# Mutational analysis of a minibinder against elongation factor P

The target is elongation factor P from Candidatus Uhrbacteria, or possibly one domain of it.

Target sequence: MASPNDIKKGTVINRGGELWLVINFQRVSPGKGSSFVRTRVKHLTTGKVKEENIKSSETLTFEDVQYKKMQYLYNDGNLYTFMDNQTYEQISITKTEIEETIPYLKEGLEVKVVTHNDNALTIEPPQKVQYTVVYTEPAIKGDTASGNVLKEAEMDNGLKVKVPAFINQGDEVLINTESGDYVERVSK

Starting binder sequence: DIEEIRRMIRNLSRFIKRLRKLIRRLEKKKPTKEVRRQLRRHRRILRKLQRMKREVERELRREEQ

Predicted structure:
Amino acid sequence: MASPNDIKKGTVINRGGELWLVINFQRVSPGKGSSFVRTRVKHLTTGKVKEENIKSSETLTFEDVQYKKMQYLYNDGNLYTFMDNQTYEQISITKTEIEETIPYLKEGLEVKVVTHNDNALTIEPPQKVQYTVVYTEPAIKGDTASGNVLKEAEMDNGLKVKVPAFINQGDEVLINTESGDYVERVSK
Amino acid sequence: DIEEIRRMIRNLSRFIKRLRKLIRRLEKKKPTKEVRRQLRRHRRILRKLQRMKREVERELRREEQ
């Protein structure tokens, strides 16, 4: 049992079996009436972010979670297997628990595996990951009047992303794994 | 610690055994384009794990001397 007054950045709250990470918080103490904590929380499985006001009188359940830095190795269509870089211990997580993150995985990608009571709950990839463009359509050279629009590109792991028209096959690019958006071309 | 190094070798050996079983199951399937792609990927990972195991085994020998 925990109080909202104990909330800190990084606290994990259990609400009905759903785990929420506190990204930011602000304690609000009106001159009269009930105090509350304004929180910005991220759902650990879906990544959805929301803002919530929690009355200071509310009873919360905090969860102790552990973050293990591990690398993604392979999957069998349902179980995704990760390896600890120091001990070579393995953790497997089902597709449904990490579905939103799967498009960004590539062999050897280091992620943080979030565990609770020795059970893997989800993974947290790096915010930005580098990929090689393996396919993209050429720019339409005869129609510059339409301006620069984004075009479809396919990364070396199969991820499809819209990129600026100046991106060519073979280019290395950074992709934001939270938004799915192109960030920049990696200079050589 | 020697016991930690031995545990690493055991973990890698278990990984290798599990991956070999997966490869054998795939080898028995109809050789579609997808099955061939999965086999190439898993065989590459198997070779990587085997190299890692050899590296840890060398570390064990150094510590035992």

All structures here are computed, and every effect on binding is a prediction rather than a measurement.

Round 1. The binder receives M8Q in helix 1 and I45V in helix 2, and the predicted result is an improved binder. Gln8 keeps the packing of Met8 against target Thr87 and Tyr88 and adds a hydrogen bond to the backbone of target Gln86. Val45 still meets target Glu107 and now also touches Leu73. Either new contact could account for the gain, since neither mutation is tested alone. Both are carried forward as the running best.

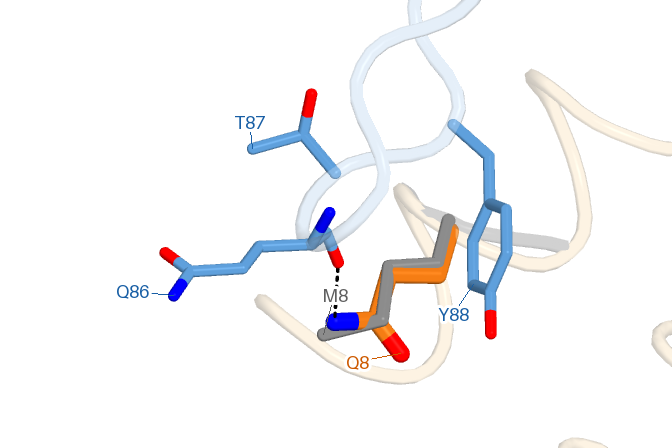
M8Q beside target Gln86, Thr87 and Tyr88, with the old side chain in gray, the new one in orange and target residues in blue. Here and below, any dashes link polar atoms that lie close in one sampled model; the text goes by what most predictions agree on, which may be fewer bonds.

Round 2. The M52L variant, altered in helix 2, shows reduced predicted binding to the target. In the running best, Met52 lies against target Met83 and Tyr88, whereas the variant cannot be placed reliably on the target. Leucine is similarly hydrophobic but shorter and branched, so it may lack the reach and flexibility this site needs. Met52 stays.

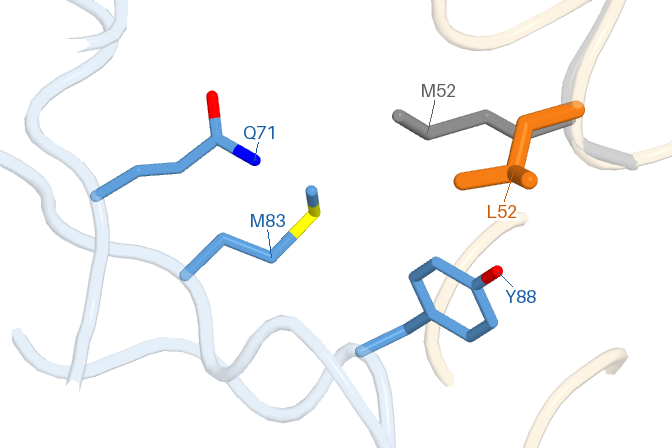
M52L, laid onto the earlier design's pose, with target Gln71, Met83 and Tyr88.

Round 3. With N11D and L12K in helix 1, the modeled interface is far worse than that of the running best. Asn11 hydrogen-bonds to the backbone of target Thr87 and rests against Tyr88 and Glu89, while binder Leu12 also covers Tyr88. No dependable binding mode emerges for the variant. Aspartate cannot donate a hydrogen bond as asparagine does and may repel Glu89, and lysine puts a charge into a hydrophobic contact. Either could be responsible, and both are dropped.

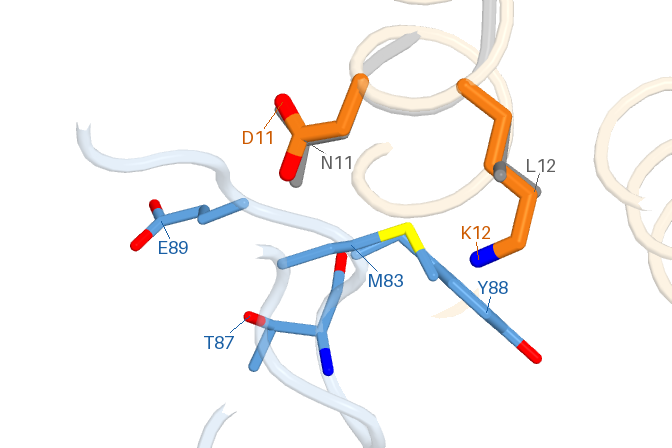
N11D and L12K, laid onto the earlier design's pose, with target Met83, Thr87, Tyr88 and Glu89.

Round 4. The computed effect of L19Y, in helix 1, on binding is strongly detrimental. Leu19 makes a nonpolar contact with target Tyr74, and with tyrosine in its place the binder's position becomes uncertain. A rigid ring with a polar tip may fit poorly in a space that suits leucine. The running best is unchanged.

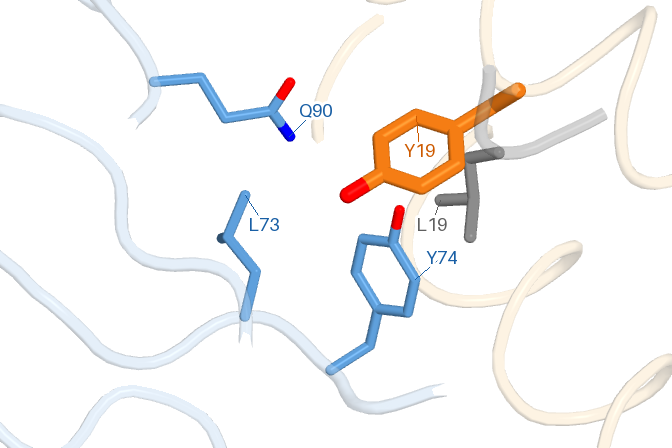
L19Y with target Leu73, Tyr74 and Gln90.

Round 5. The verdict on L19W is reduced predicted binding. The contact between Leu19 and target Tyr74 again gives way to a poorly defined complex. Tryptophan is larger than tyrosine yet costs less, so bulk alone does not order the two results, although both suggest that large aromatic shapes are unsuitable here. Leu19 is retained.

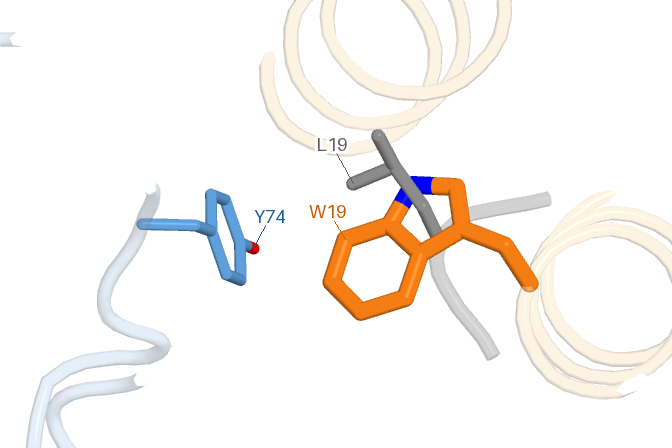
L19W beside target Tyr74.

Round 6. L19V in helix 1 is paired with L49F in helix 2, and the prediction is an impaired binder. The original leucines sit against target Tyr74 and Met83, respectively, and the variant has no trustworthy placement to compare with them. Valine may fall short of Tyr74, or phenylalanine may crowd Met83, but the two effects cannot be separated. Neither mutation is kept.

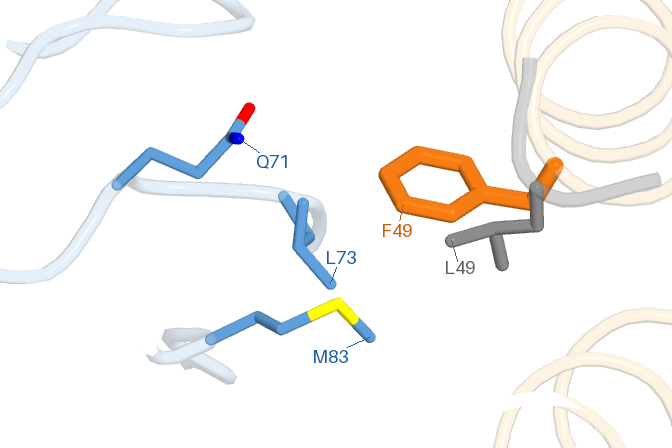
L49F with target Gln71, Leu73 and Met83.

Round 7. The variant carrying F15I in helix 1 and V56Y in helix 2 shows greatly reduced binding in the model. Phe15 spans target Leu73, Tyr74, Thr81, Met83 and Gln90, and binder Val56 touches target Tyr88. The new contacts cannot be read with confidence. Isoleucine branches close to the backbone and may pack awkwardly, while tyrosine may be too large beside Tyr88. The loss cannot be assigned to one mutation, and both are discarded.

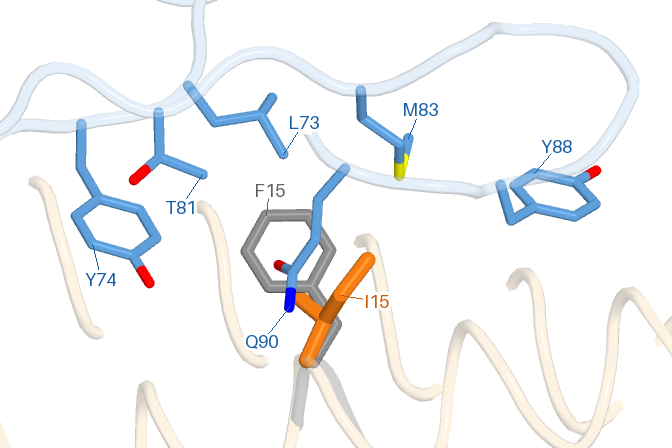
F15I, laid onto the earlier design's pose, with target Leu73, Tyr74, Thr81, Met83, Tyr88 and Gln90.

Round 8. With F15L alone, the predicted interface is far better than that of the running best. Leu15 keeps the contacts with target Leu73, Met83 and Gln90 but gives up Tyr74 and Thr81, and binder Met52 no longer reaches target Tyr88. These losses do not by themselves explain the gain. One possibility is that a smaller, more adaptable hydrophobic side chain lets the helix settle more comfortably on the target's strands. F15L joins M8Q and I45V in the running best.

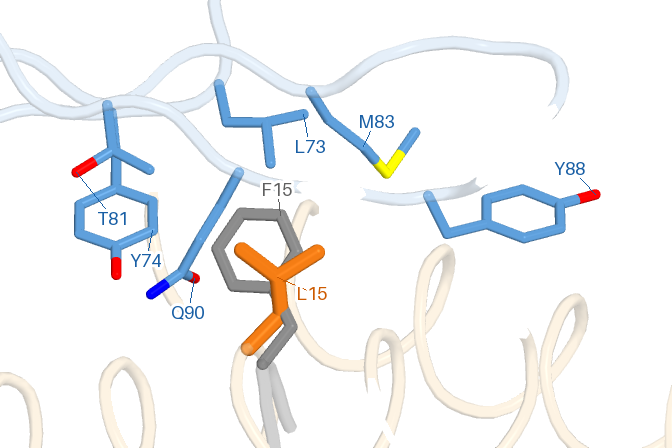
F15L with target Leu73, Tyr74, Thr81, Met83, Tyr88 and Gln90.

Round 9. The expected effect of M52W on binding is severely detrimental. Met52 now leans on target Met83, and the tryptophan variant finds no well-defined position on the target. Together with round 2, this suggests that hydrophobicity is not sufficient and that the site prefers a slender, flexible chain to a branched or bulky one. Met52 is kept.

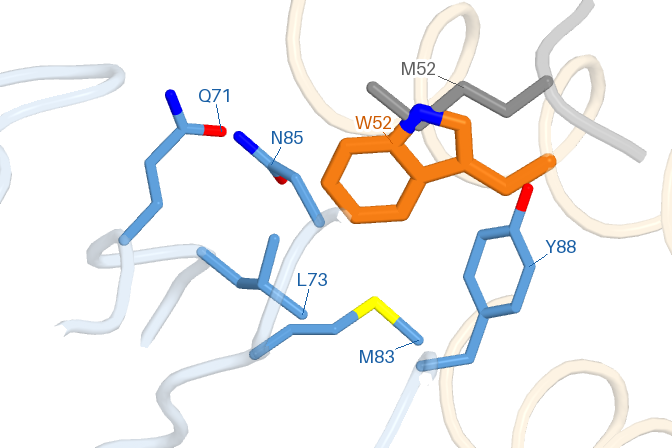
M52W with target Gln71, Leu73, Met83, Asn85 and Tyr88.

Round 10. The verdict on L19T in helix 1 with R41L in helix 2 is sharply reduced predicted binding. Thr19 stays against target Tyr74 and adds a hydrogen bond to it, and binder Val45 also gains contact with that tyrosine. Arg41 only grazes target Glu107, Asp156 and Asn157, whereas Leu41 rests on Glu107. The added contacts do not explain the decline. It may reflect lost hydrophobic surface at position 19, lost positive charge near acidic target loops, or both. The pair is not adopted.

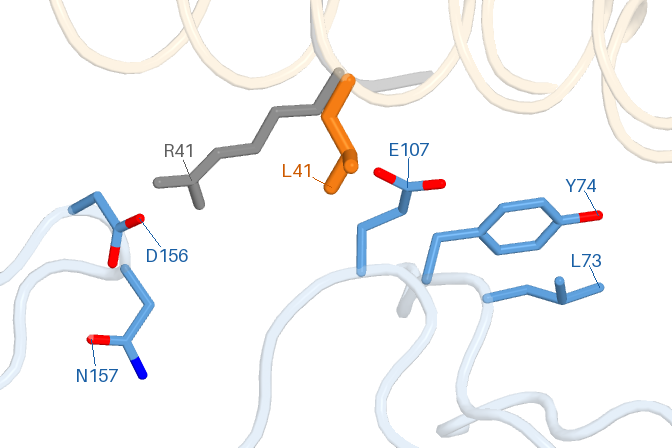
R41L with target Leu73, Tyr74, Glu107, Asp156 and Asn157.

Round 11. The mutation is N11F, and the computed result is a badly impaired binder. Asn11 combines a hydrogen bond to the backbone of target Thr87 with packing against Tyr88 and Glu89, while the variant yields no credible docked arrangement. Phenylalanine cannot form that bond and needs more room. Aspartate in round 3 also lacks a side-chain donor, so both results are consistent with a need for the small amide. Asn11 remains.

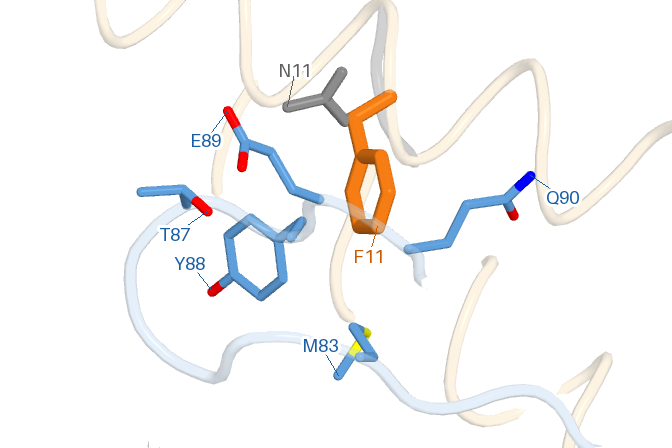
N11F, laid onto the earlier design's pose, with target Met83, Thr87, Tyr88, Glu89 and Gln90.

Round 12. The R18E variant, a charge reversal in helix 1, shows improved predicted binding to the target. Arg18 hydrogen-bonds to target Gln90 and Ser92, whereas Glu18 merely brushes Tyr74, so the contacts offer no explanation. Holding a long arginine in place may cost more than its bonds return, or glutamate may stabilize a helix rich in positive charge. R18E enters the running best.

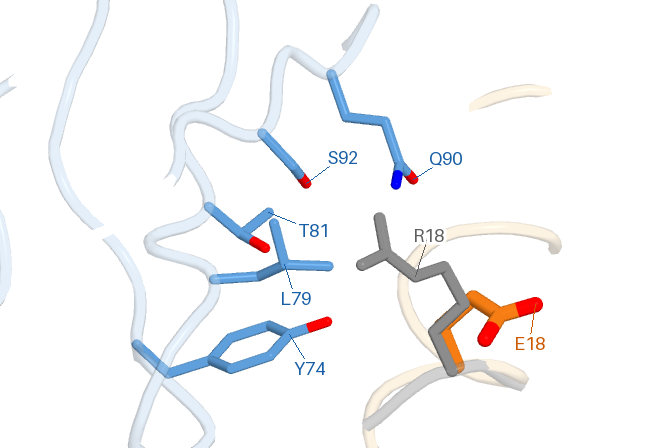
R18E with target Tyr74, Leu79, Thr81, Gln90 and Ser92.

Round 13. For K33H and M52L, both in helix 2, the modeled interface is much poorer than that of the running best. Lys33 has no persistent contact with the target, while Met52 lies against target Met83. The variant's placement is unreliable. M52L is the likelier cause because it is unfavorable alone in round 2, though K33H or the changed background may add to the loss. Both mutations are set aside.

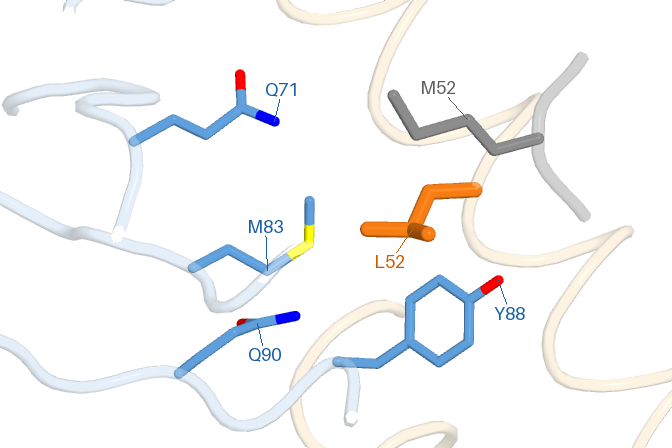
M52L with target Gln71, Met83, Tyr88 and Gln90.

Round 14. The predicted effect of K21R, in helix 1, on binding is neutral. Neither side chain engages the target consistently, and the positive charge is preserved. A hydrogen bond appears between binder Glu18 and target Gln90 without evident benefit. The running best keeps Lys21.

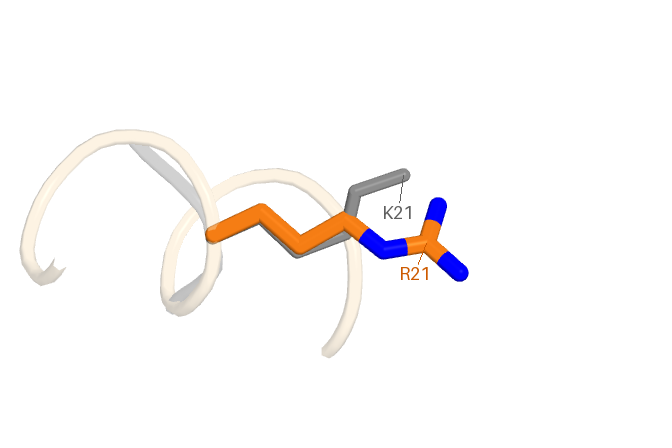
K21R, with no target residue near enough to be drawn.

Round 15. The verdict on E18L with M52S is a large reduction in expected binding. Position 18 stays at the margin, with leucine only skimming target Tyr74 and Gln90. At position 52, serine touches target Tyr88 but loses the contact that methionine makes with Met83. Losing that hydrophobic contact is a plausible cause, in keeping with the other replacements of Met52, but E18L may contribute. Neither is carried forward.

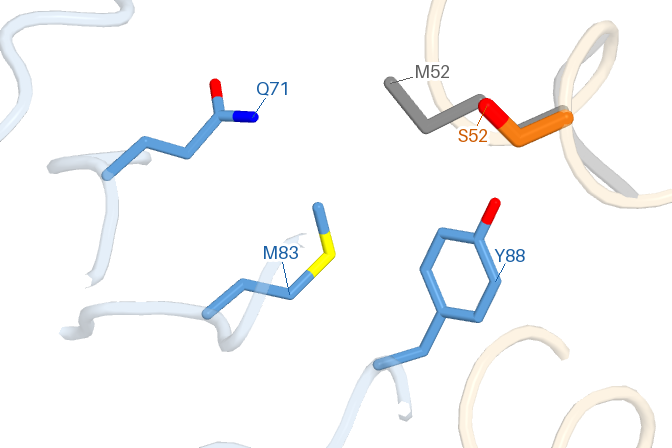
M52S with target Gln71, Met83 and Tyr88.

Round 16. With R44H in helix 2, the computed interface is about equal to that of the running best. The salt bridge from Arg44 to target Glu107 becomes a hydrogen bond from His44. A polar partner for this loop glutamate therefore seems to serve about as well as a fully charged one. Arg44 is left in place.

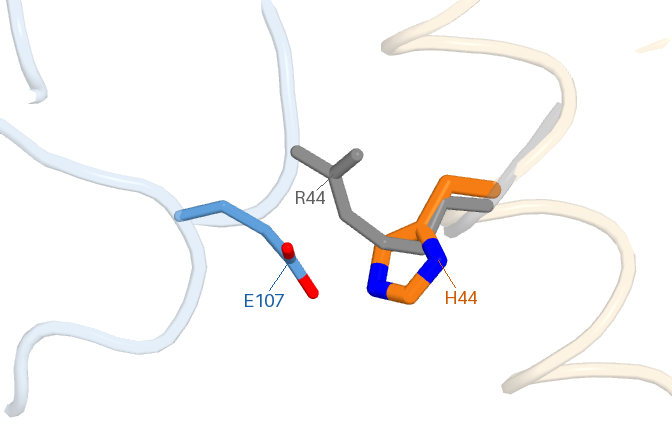
R44H beside target Glu107.

Round 17. The modeled effect of R14Q, in helix 1, on binding is neutral. Arginine and glutamine both make only glancing contact with target Gln90, which suggests that charge matters little at this peripheral position. The running best is unchanged.

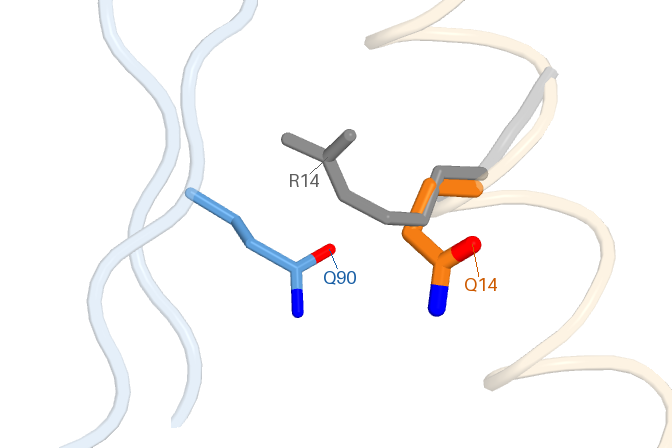
R14Q beside target Gln90.

The best design overall is that of round 12, which carries M8Q, F15L, R18E and I45V. It is predicted to bind far better than the starting design, and its interface is modeled with confidence.

Final binder sequence: DIEEIRRQIRNLSRLIKELRKLIRRLEKKKPTKEVRRQLRRHRRVLRKLQRMKREVERELRREEQ

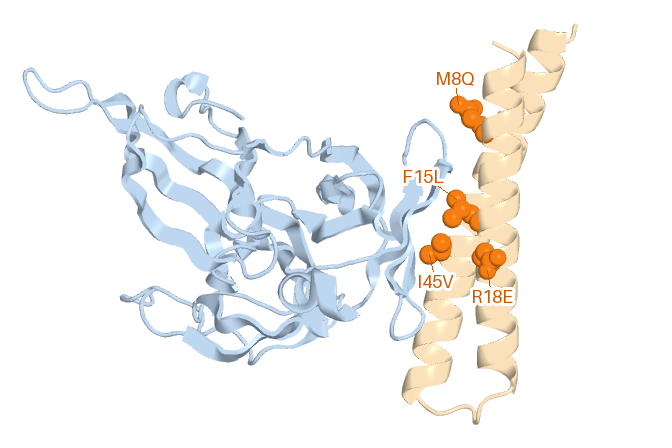
The final complex, with the target in pale blue, the binder in pale orange and the side chains that differ from the start as orange spheres.

The predictions favor a binder that covers the target's exposed strand residues Leu73, Tyr74, Met83 and Tyr88 with moderately sized, nonaromatic hydrophobic side chains. Leucine at binder position 15, against target Met83 and Gln90, gives the clearest gain. Leu19 on target Tyr74 and the flexible Met52 on target Met83 fare better than every replacement tried, alone or in pairs. Binder Leu12 and Val56 complete the cover of target Tyr88, and Val45 meets target Leu73 and Glu107, although these positions are never varied alone.

Around this patch, the favored design uses amides to hydrogen-bond to a target loop backbone, with Asn11 reaching Thr87 and Gln8 reaching Gln86. Binder Lys48 bonds to target Gln71 but is untested, and either arginine or histidine at position 44 can partner target Glu107. At the binder's edge, position 18 does better with glutamate than with arginine, and positions 14 and 21 tolerate the polar substitutions tried.

The predictions argue against large aromatic residues at binder positions 11, 19 and 52, and against leucine at 52. Charged residues at 11 and 12 and small residues at 19 and 52 also look unfavorable, on the weaker evidence of paired mutations. Side-chain fit appears to matter more than additional contacts, since predicted binding can improve as contacts are lost and decline as they are gained.